Designing a minibinder against RNA polymerase subunit omega from Dictyoglomus

The chemical problem at this site is to cover a helical surface where hydrophobic side chains lie among charged ones, without leaving the charges stranded. The target is the omega subunit of Dictyoglomus DNA-directed RNA polymerase, and the binder is a 94-residue helical protein. All structures and outcomes here are computed, and none is measured.

Target sequence: MKEVNIDTLISKIPNKYVLTVVISKRARQLFEELKFLKTIARDPLILAMEEIAQEKIAYGEGDDLED

Starting binder: SKEEEKKILAEMGIEQVKKAYKKFSDDDDIKDELKEISKIGIKAIEKVAKGKSVDKKKDKLIKKLDKSENNKVILLLIIILASIELIPDVDDNN

Predicted complex (target, then binder):
């Protein structure tokens, strides 16, 4: 649970339930990518939370900012 | 195989639940609540990996998430619920 801070996550997605759903959806995408590579043995849940906290992605596969 | 993927995801989720519990359980104010939540969550993750329904356990955890004001409890609940949602169930058609 290295650099994950719930305060940071909530600041990005204030609804706790929506935050949960977003984390789970991104984690599944990451899991599918990691299983093809097999070279990264990191937990997809932690990766998803780190991405949200650091704004590394604007929701991955699509910029939903427009709609 | 898909059964192996469910097992891998469940084991990863359970590991994260245990790590968070261990990290946060030195807080005496919440350690009993963390223990209860961890037990419910691990059972739910195990059940969903076996293709069983966890709707009642999920509803209980969501209610705890909604009412919680402690950041450590909230994070543990998010880890559990996200782990449950991460594992595909038998009704996942696409």

Initially, binder helix 1 lies along target Phe31, Lys35 and Pro44, helix 3 meets target Lys16 and Tyr17, and helix 4 runs from target Ile6 to Arg28. Every mutation is in the binder, and each mutant is made from the running best, initially this starting design.

Mutant 1. As a result of p.Ile62Met, p.Leu65Tyr, p.Leu75Arg and p.Leu86Gln, predicted affinity decreases. In helix 4, Arg75 trades contact with target Met1 for a salt bridge to target Glu3, while Gln86 leaves target Ala27 and Arg28 for Ser24 and Leu45. In helix 3, Met62 stays against target Tyr17 and Tyr65 adds target Thr20. The new polar contacts may not repay the lost leucine packing, and the set is dropped.

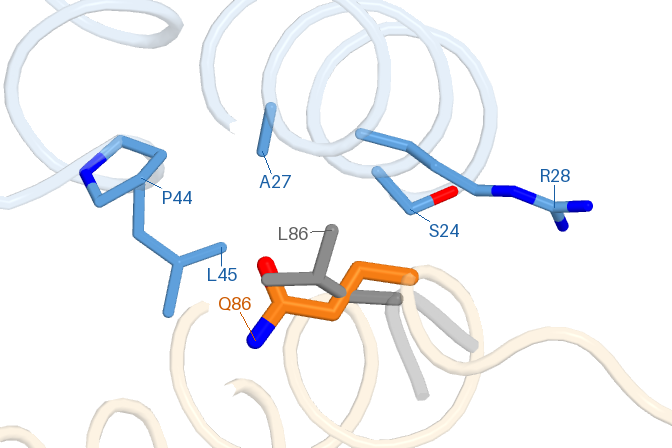
p.Leu86Gln near target Ala27, Arg28 and Leu45, with the old side chain gray, the new one orange and target residues blue. The close-ups each come from a single predicted structure, whose polar contacts are dashed; a bond that most other predictions lack is treated as absent in the text.

Mutant 2. Carrying p.Glu85Ala and p.Asp92Leu, the binder is predicted to bind about as well as the running best. Binder position 85 hydrogen-bonds to target Arg28 through its backbone, which alanine preserves, and position 92 has no lasting target contact either way. Neither mutation is kept.

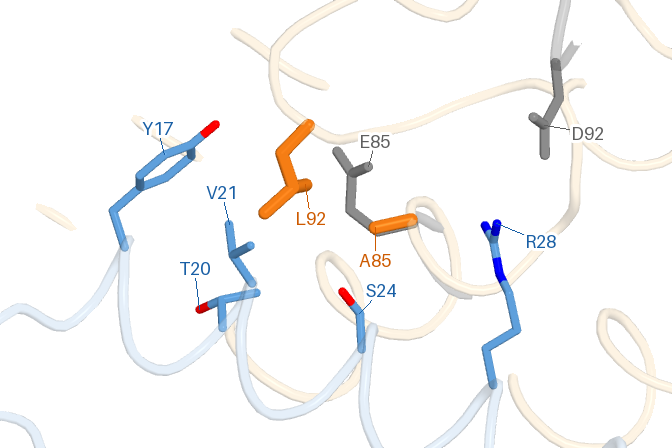
p.Glu85Ala and p.Asp92Leu with target Val21, Ser24 and Arg28.

Mutant 3. If we introduce p.Glu5Asp, p.Ile8Phe, p.Leu9Met and p.Leu75Phe, we can expect steady binding. In helix 1, Asp5 retains the salt bridge to target Lys35, Met9 still meets target Phe31, and Phe8 reaches target Phe31 and Ile40. Phe75 moves from target Met1 to Val4, Ile6 and Met49. The added aromatic surface brings no net benefit, so the starting design stays.

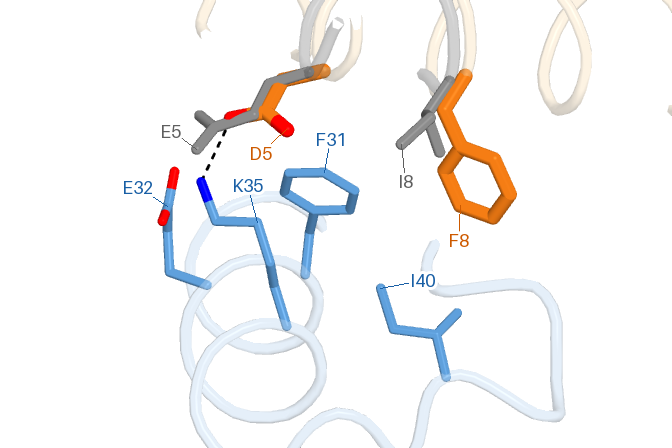
p.Glu5Asp and p.Ile8Phe near target Phe31, Lys35 and Ile40.

Mutant 4. There is reason to expect that p.Asn71Asp, p.Ile74Val, p.Glu85Arg and p.Pro88Asn make binding neither stronger nor weaker. Along helix 4, Asp71 replaces a hydrogen bond to target Asp7 with a like-charge pairing, whereas Arg85 gains contact with target Val21 and a hydrogen bond to target Ser24. Val74 keeps the old contacts and Asn88 makes no steady ones. Gains and losses may cancel, and nothing carries forward.

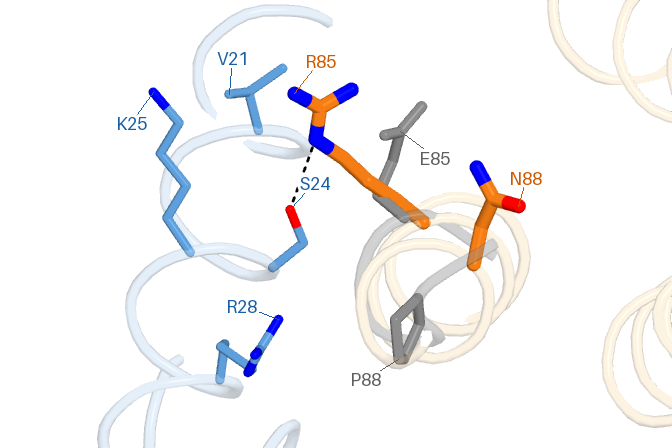
p.Glu85Arg and p.Pro88Asn near target Val21, Ser24 and Arg28.

Mutant 5. With p.Glu5Asp, p.Gln16Leu and p.Asn71Pro, predicted affinity increases. Leu16, in helix 1, gives up a hydrogen bond to target Asp43 and nestles against target Met1, Leu45 and Ile46. Asp5 preserves the glutamate's contacts, while Pro71 only grazes target Ile6 and Asp7. Hydrophobic burial at position 16 is a plausible cause, though it is not isolated. This becomes the running best.

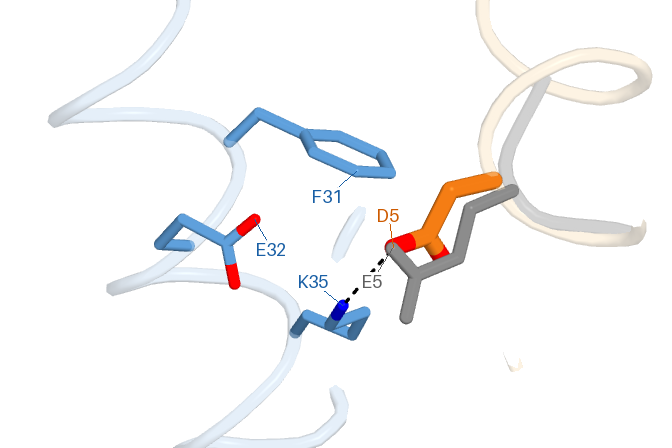
p.Glu5Asp beside target Phe31, Glu32 and Lys35.

Mutant 6. Carrying p.Leu16Gln, p.Asp66Val, p.Ser68Ala and p.Ala82Leu, the binder is predicted to be greatly impaired in binding. No reliable bound arrangement emerges, so only the old contacts offer clues. Binder Ala82 lies against target Ile23 and Ser24, where leucine may be too bulky, and Gln16 undoes the hydrophobic substitution just adopted. The individual effects cannot be separated, and all are dropped.

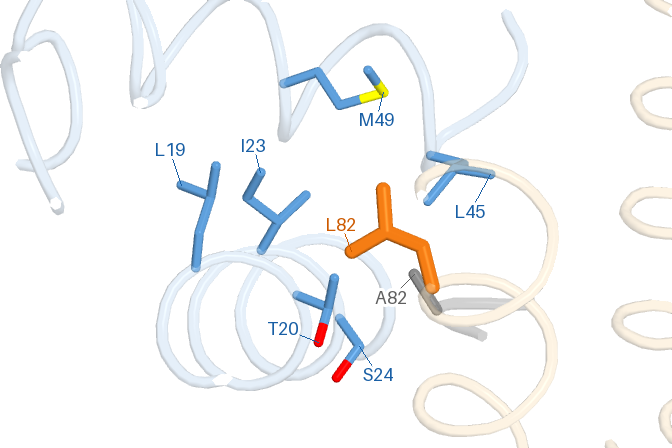
p.Ala82Leu near target Thr20, Ile23 and Ser24.

Mutant 7. If we introduce p.Met12Phe and p.Pro88Leu, the prediction is tighter binding. Phe12 keeps the methionine's contacts with target Ile40, Asp43 and Pro44 and adds target Arg42, so the ring may cover this loop more fully. Leu88 has no steady contact, but replacing proline could steady helix 4. Either might contribute, and both enter the running best.

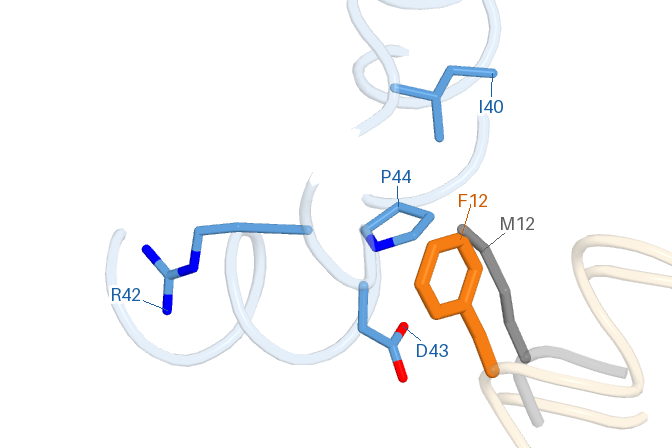
p.Met12Phe against target Ile40, Arg42, Asp43 and Pro44.

Mutant 8. There is reason to expect that p.Leu9Met, p.Phe12Tyr, p.Lys23Leu and p.Leu86Ile make binding weaker. Tyr12 loses target Arg42, Met9 adds target Pro44, and Leu23 only brushes the target's N-terminus. Ile86 keeps the leucine's partners and adds target Ser24, while binder helix 3 loses some contact with target Tyr17. No single cause stands out, and the set is discarded.

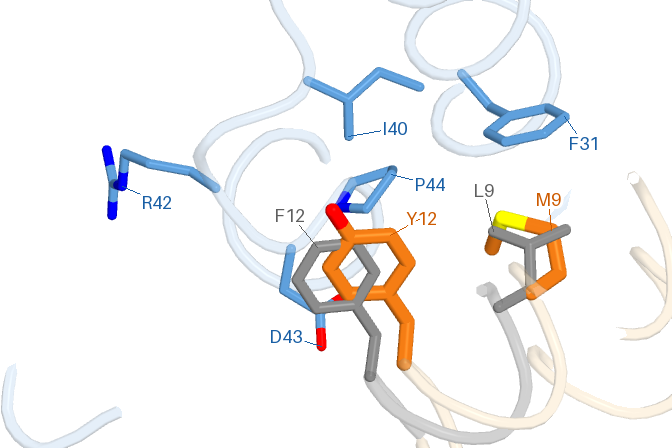
p.Phe12Tyr and p.Leu9Met near target Phe31, Arg42 and Pro44.

Mutant 9. As a result of p.Lys6Met, p.Ile79Val, p.Glu85Leu and p.Leu88Lys, computed affinity increases. Where Glu85 only skims target Ser24, Leu85 rests on it and on target Val21, a suitable partner for a nonpolar side chain. Val79 loosens contact with target Met49, and Met6 and Lys88 make no lasting target contact. Leu85 is the likeliest contributor, although unproven, and all four join the running best.

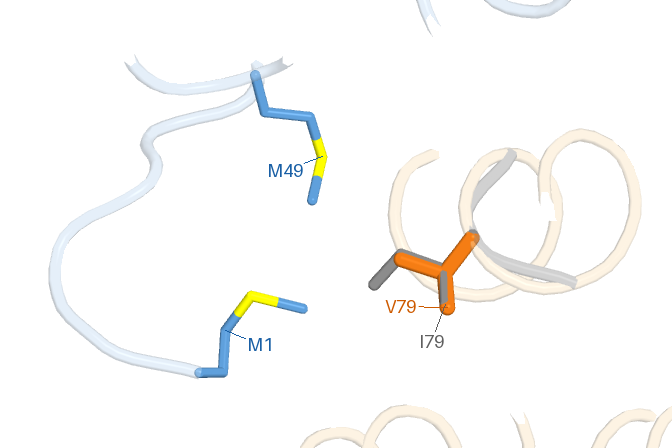
p.Ile79Val near target Met1 and Met49.

Mutant 10. Carrying p.Asp5Tyr and p.Asp89Glu, the binder is predicted to bind far more weakly than the running best. Tyr5 still touches target Phe31 and Lys35 but forfeits the salt bridge to that lysine. Glu89, in helix 4, reproduces the aspartate's interactions with target Arg28. This suggests that losing the acid at position 5 is the main cost. Neither is kept.

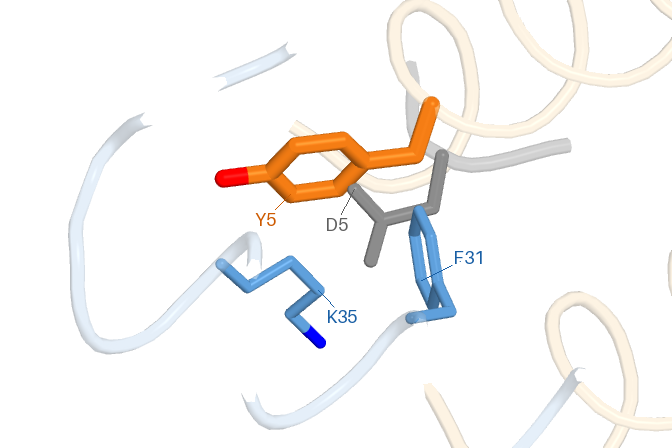
p.Asp5Tyr beside target Phe31 and Lys35.

Mutant 11. If we introduce p.Leu86Ile and p.Asp89Asn, we can expect looser binding. Asn89 hydrogen-bonds to target Arg28 but cannot form the salt bridge. Ile86 again adds target Ser24, and binder Ala82 shifts from target Ile23 to Ser24. Branching close to the backbone may seat helix 4 less well, though the lost charge could also matter. Both are dropped.

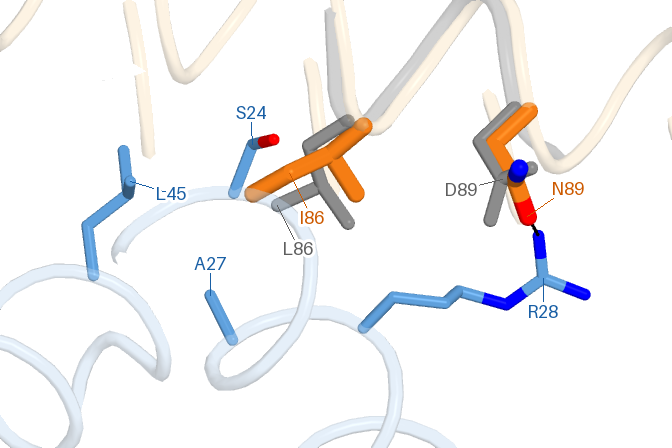
p.Leu86Ile and p.Asp89Asn near target Ser24, Ala27, Arg28 and Leu45.

Mutant 12. There is reason to expect that p.Ser68Gln and p.Asn93Tyr leave binding much as it is. Both lie in binder loops. Gln68 maintains the backbone hydrogen bond to target Lys16, which needs no particular side chain, and Tyr93 grazes target Arg28 as asparagine does. The running best stands.

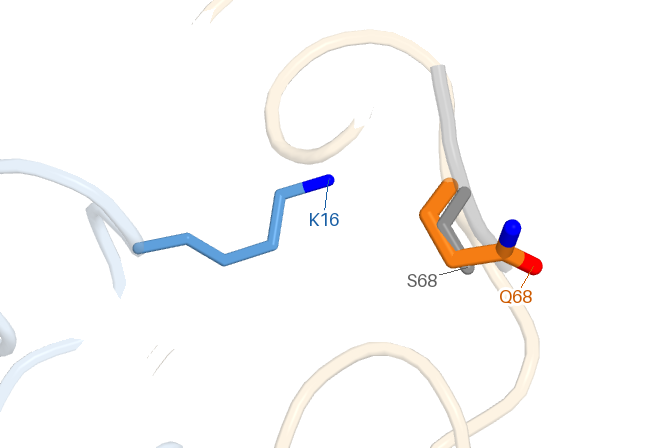
p.Ser68Gln beside target Lys16.

Mutant 13. With p.Leu9Ile, p.Leu65Gln and p.Leu86Val, predicted affinity decreases. Ile9 retains target Phe31, and Gln65 adds a hydrogen bond to target Thr20. The shorter Val86 touches target Ser24 but loses Ala27 and Leu45, and binder Ala82 again leaves target Ile23. The recurring losses with position 86 mutated suggest that leucine's shape matters, though it is never changed alone. The set is discarded.

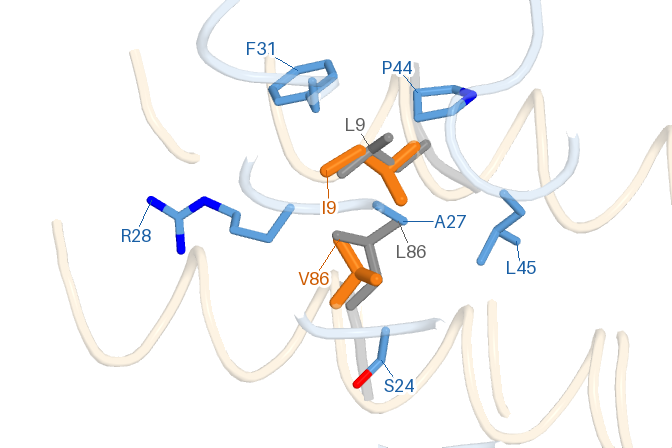
p.Leu86Val and p.Leu9Ile near target Ala27, Arg28, Phe31 and Leu45.

Mutant 14. Carrying p.Phe12Met and p.Asp66Ser, the binder is essentially unchanged in predicted binding. Ser66 keeps the backbone bond to target Lys16. Met12 holds target Ile40 and Asp43 but loses Arg42 and Pro44, which cautions against crediting the ring alone for the gain in mutant 7. Neither mutation carries forward.

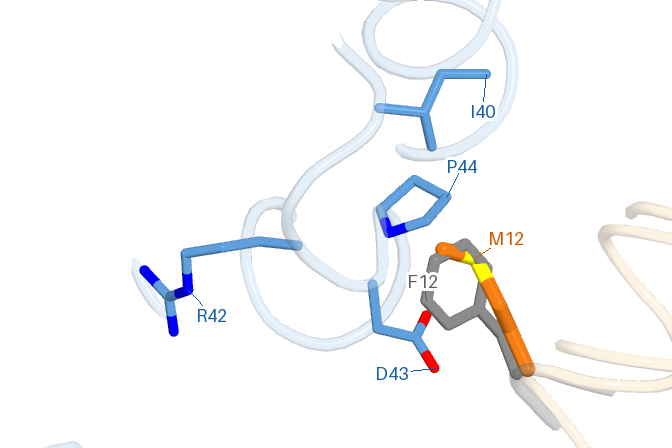
p.Phe12Met near target Ile40, Arg42, Asp43 and Pro44.

Mutant 15. If we introduce p.Ile80Val and p.Asp91Ala, the expectation is steady binding. Neither helix 4 position holds a lasting target contact before or after, which probably explains the indifference. The running best stays.

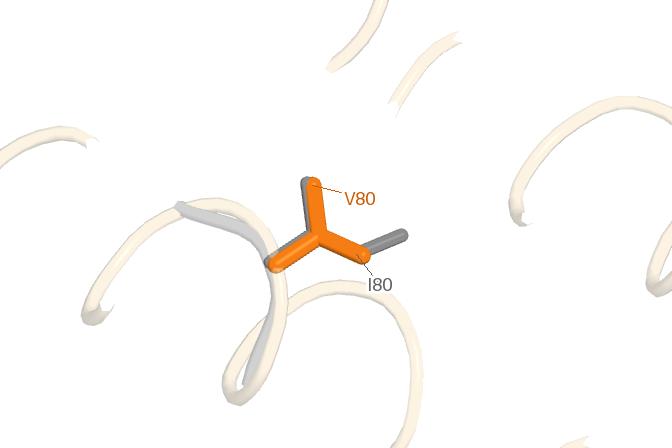
p.Ile80Val, with no target residue near enough to draw.

Mutant 16. There is reason to expect that p.Ser83Asn and p.Asp89Ala make binding neither stronger nor weaker. Asn83 makes firmer contact with target Leu45, while Ala89 loses the salt bridge and backbone hydrogen bond to target Arg28. That bridge appears dispensable or compensated here, which casts more suspicion on Ile86 in mutant 11. Neither is kept.

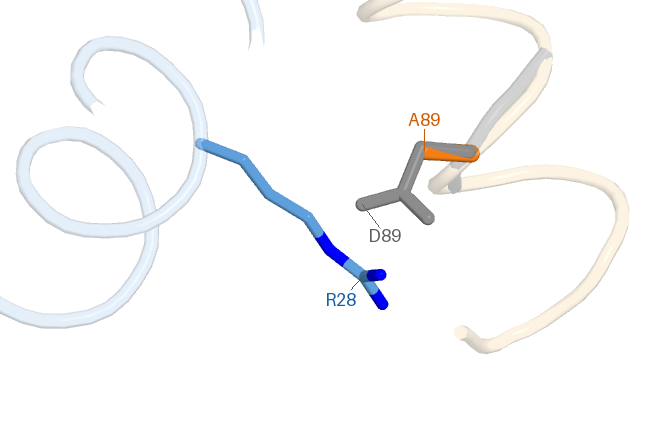
p.Asp89Ala beside target Arg28.

Mutant 17. As a result of p.Lys23Glu and p.Asp66His, predicted affinity increases. Lys23 hydrogen-bonds to the backbone of target Met1 and Lys2. Glu23 instead lies against that methionine, joined by binder Ala20 and Phe24. His66 retains the backbone bond to target Lys16, and binder Leu65 gains target Tyr17. Better enclosure of the methionine may explain the gain, and both mutations are kept.

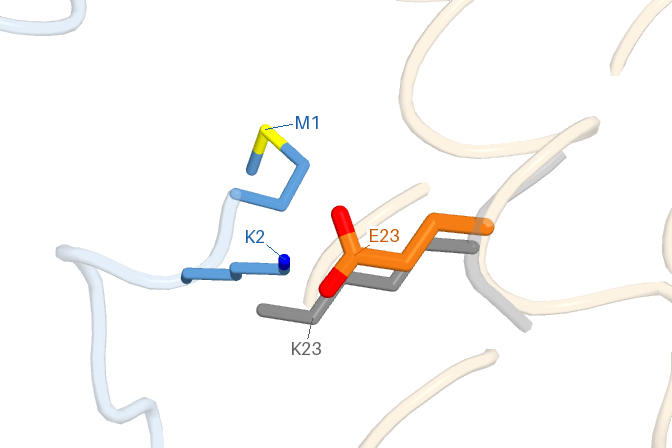
p.Lys23Glu near target Met1 and Lys2.

The overall best is mutant 17, which also carries the mutations of mutants 5, 7 and 9. It is predicted to bind far better than the starting design, with a confidently modelled interface.

Final binder: SKEEDMKILAEFGIELVKKAYKEFSDDDDIKDELKEISKIGIKAIEKVAKGKSVDKKKDKLIKKLHKSENPKVILLLIVILASILLIKDVDDNN

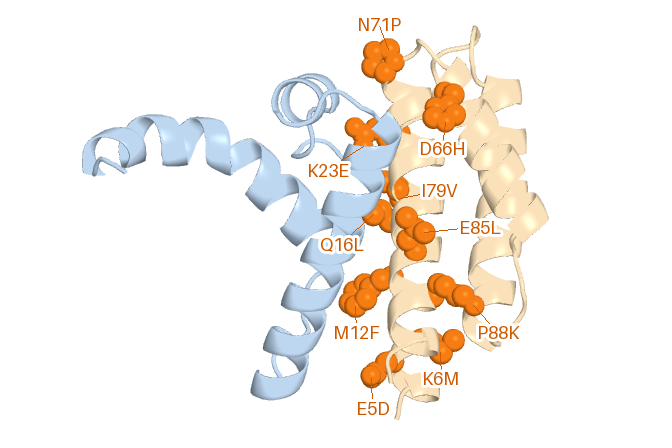
The final complex, with the target pale blue, the binder pale orange and side chains that differ from the start as orange spheres.

The predictions favor a largely hydrophobic interface with an acidic anchor, although grouped mutations make each preference an inference. Binder helix 1 does best with aspartate or glutamate at 5 for target Lys35, leucine at 9 for target Phe31, and phenylalanine or methionine at 12 for the target surface around Ile40. Binder Leu16, Ala20, Glu23 and Phe24 together surround target Met1.

In helix 4, the favored choices are nonpolar residues at 74, 75 and 78, a small alanine at 82 against target Ile23, leucine at 85 for target Val21, and leucine at 86 for target Ala27, Arg28 and Leu45. Binder positions 65, 66 and 68 engage target Lys16 through the backbone, and the last two accept varied side chains. The predictions argue against replacing Leu86, putting tyrosine at 5, or combining bulk at 82 with a polar residue at 16, and they offer little reward for changing 80 or 91 to 93.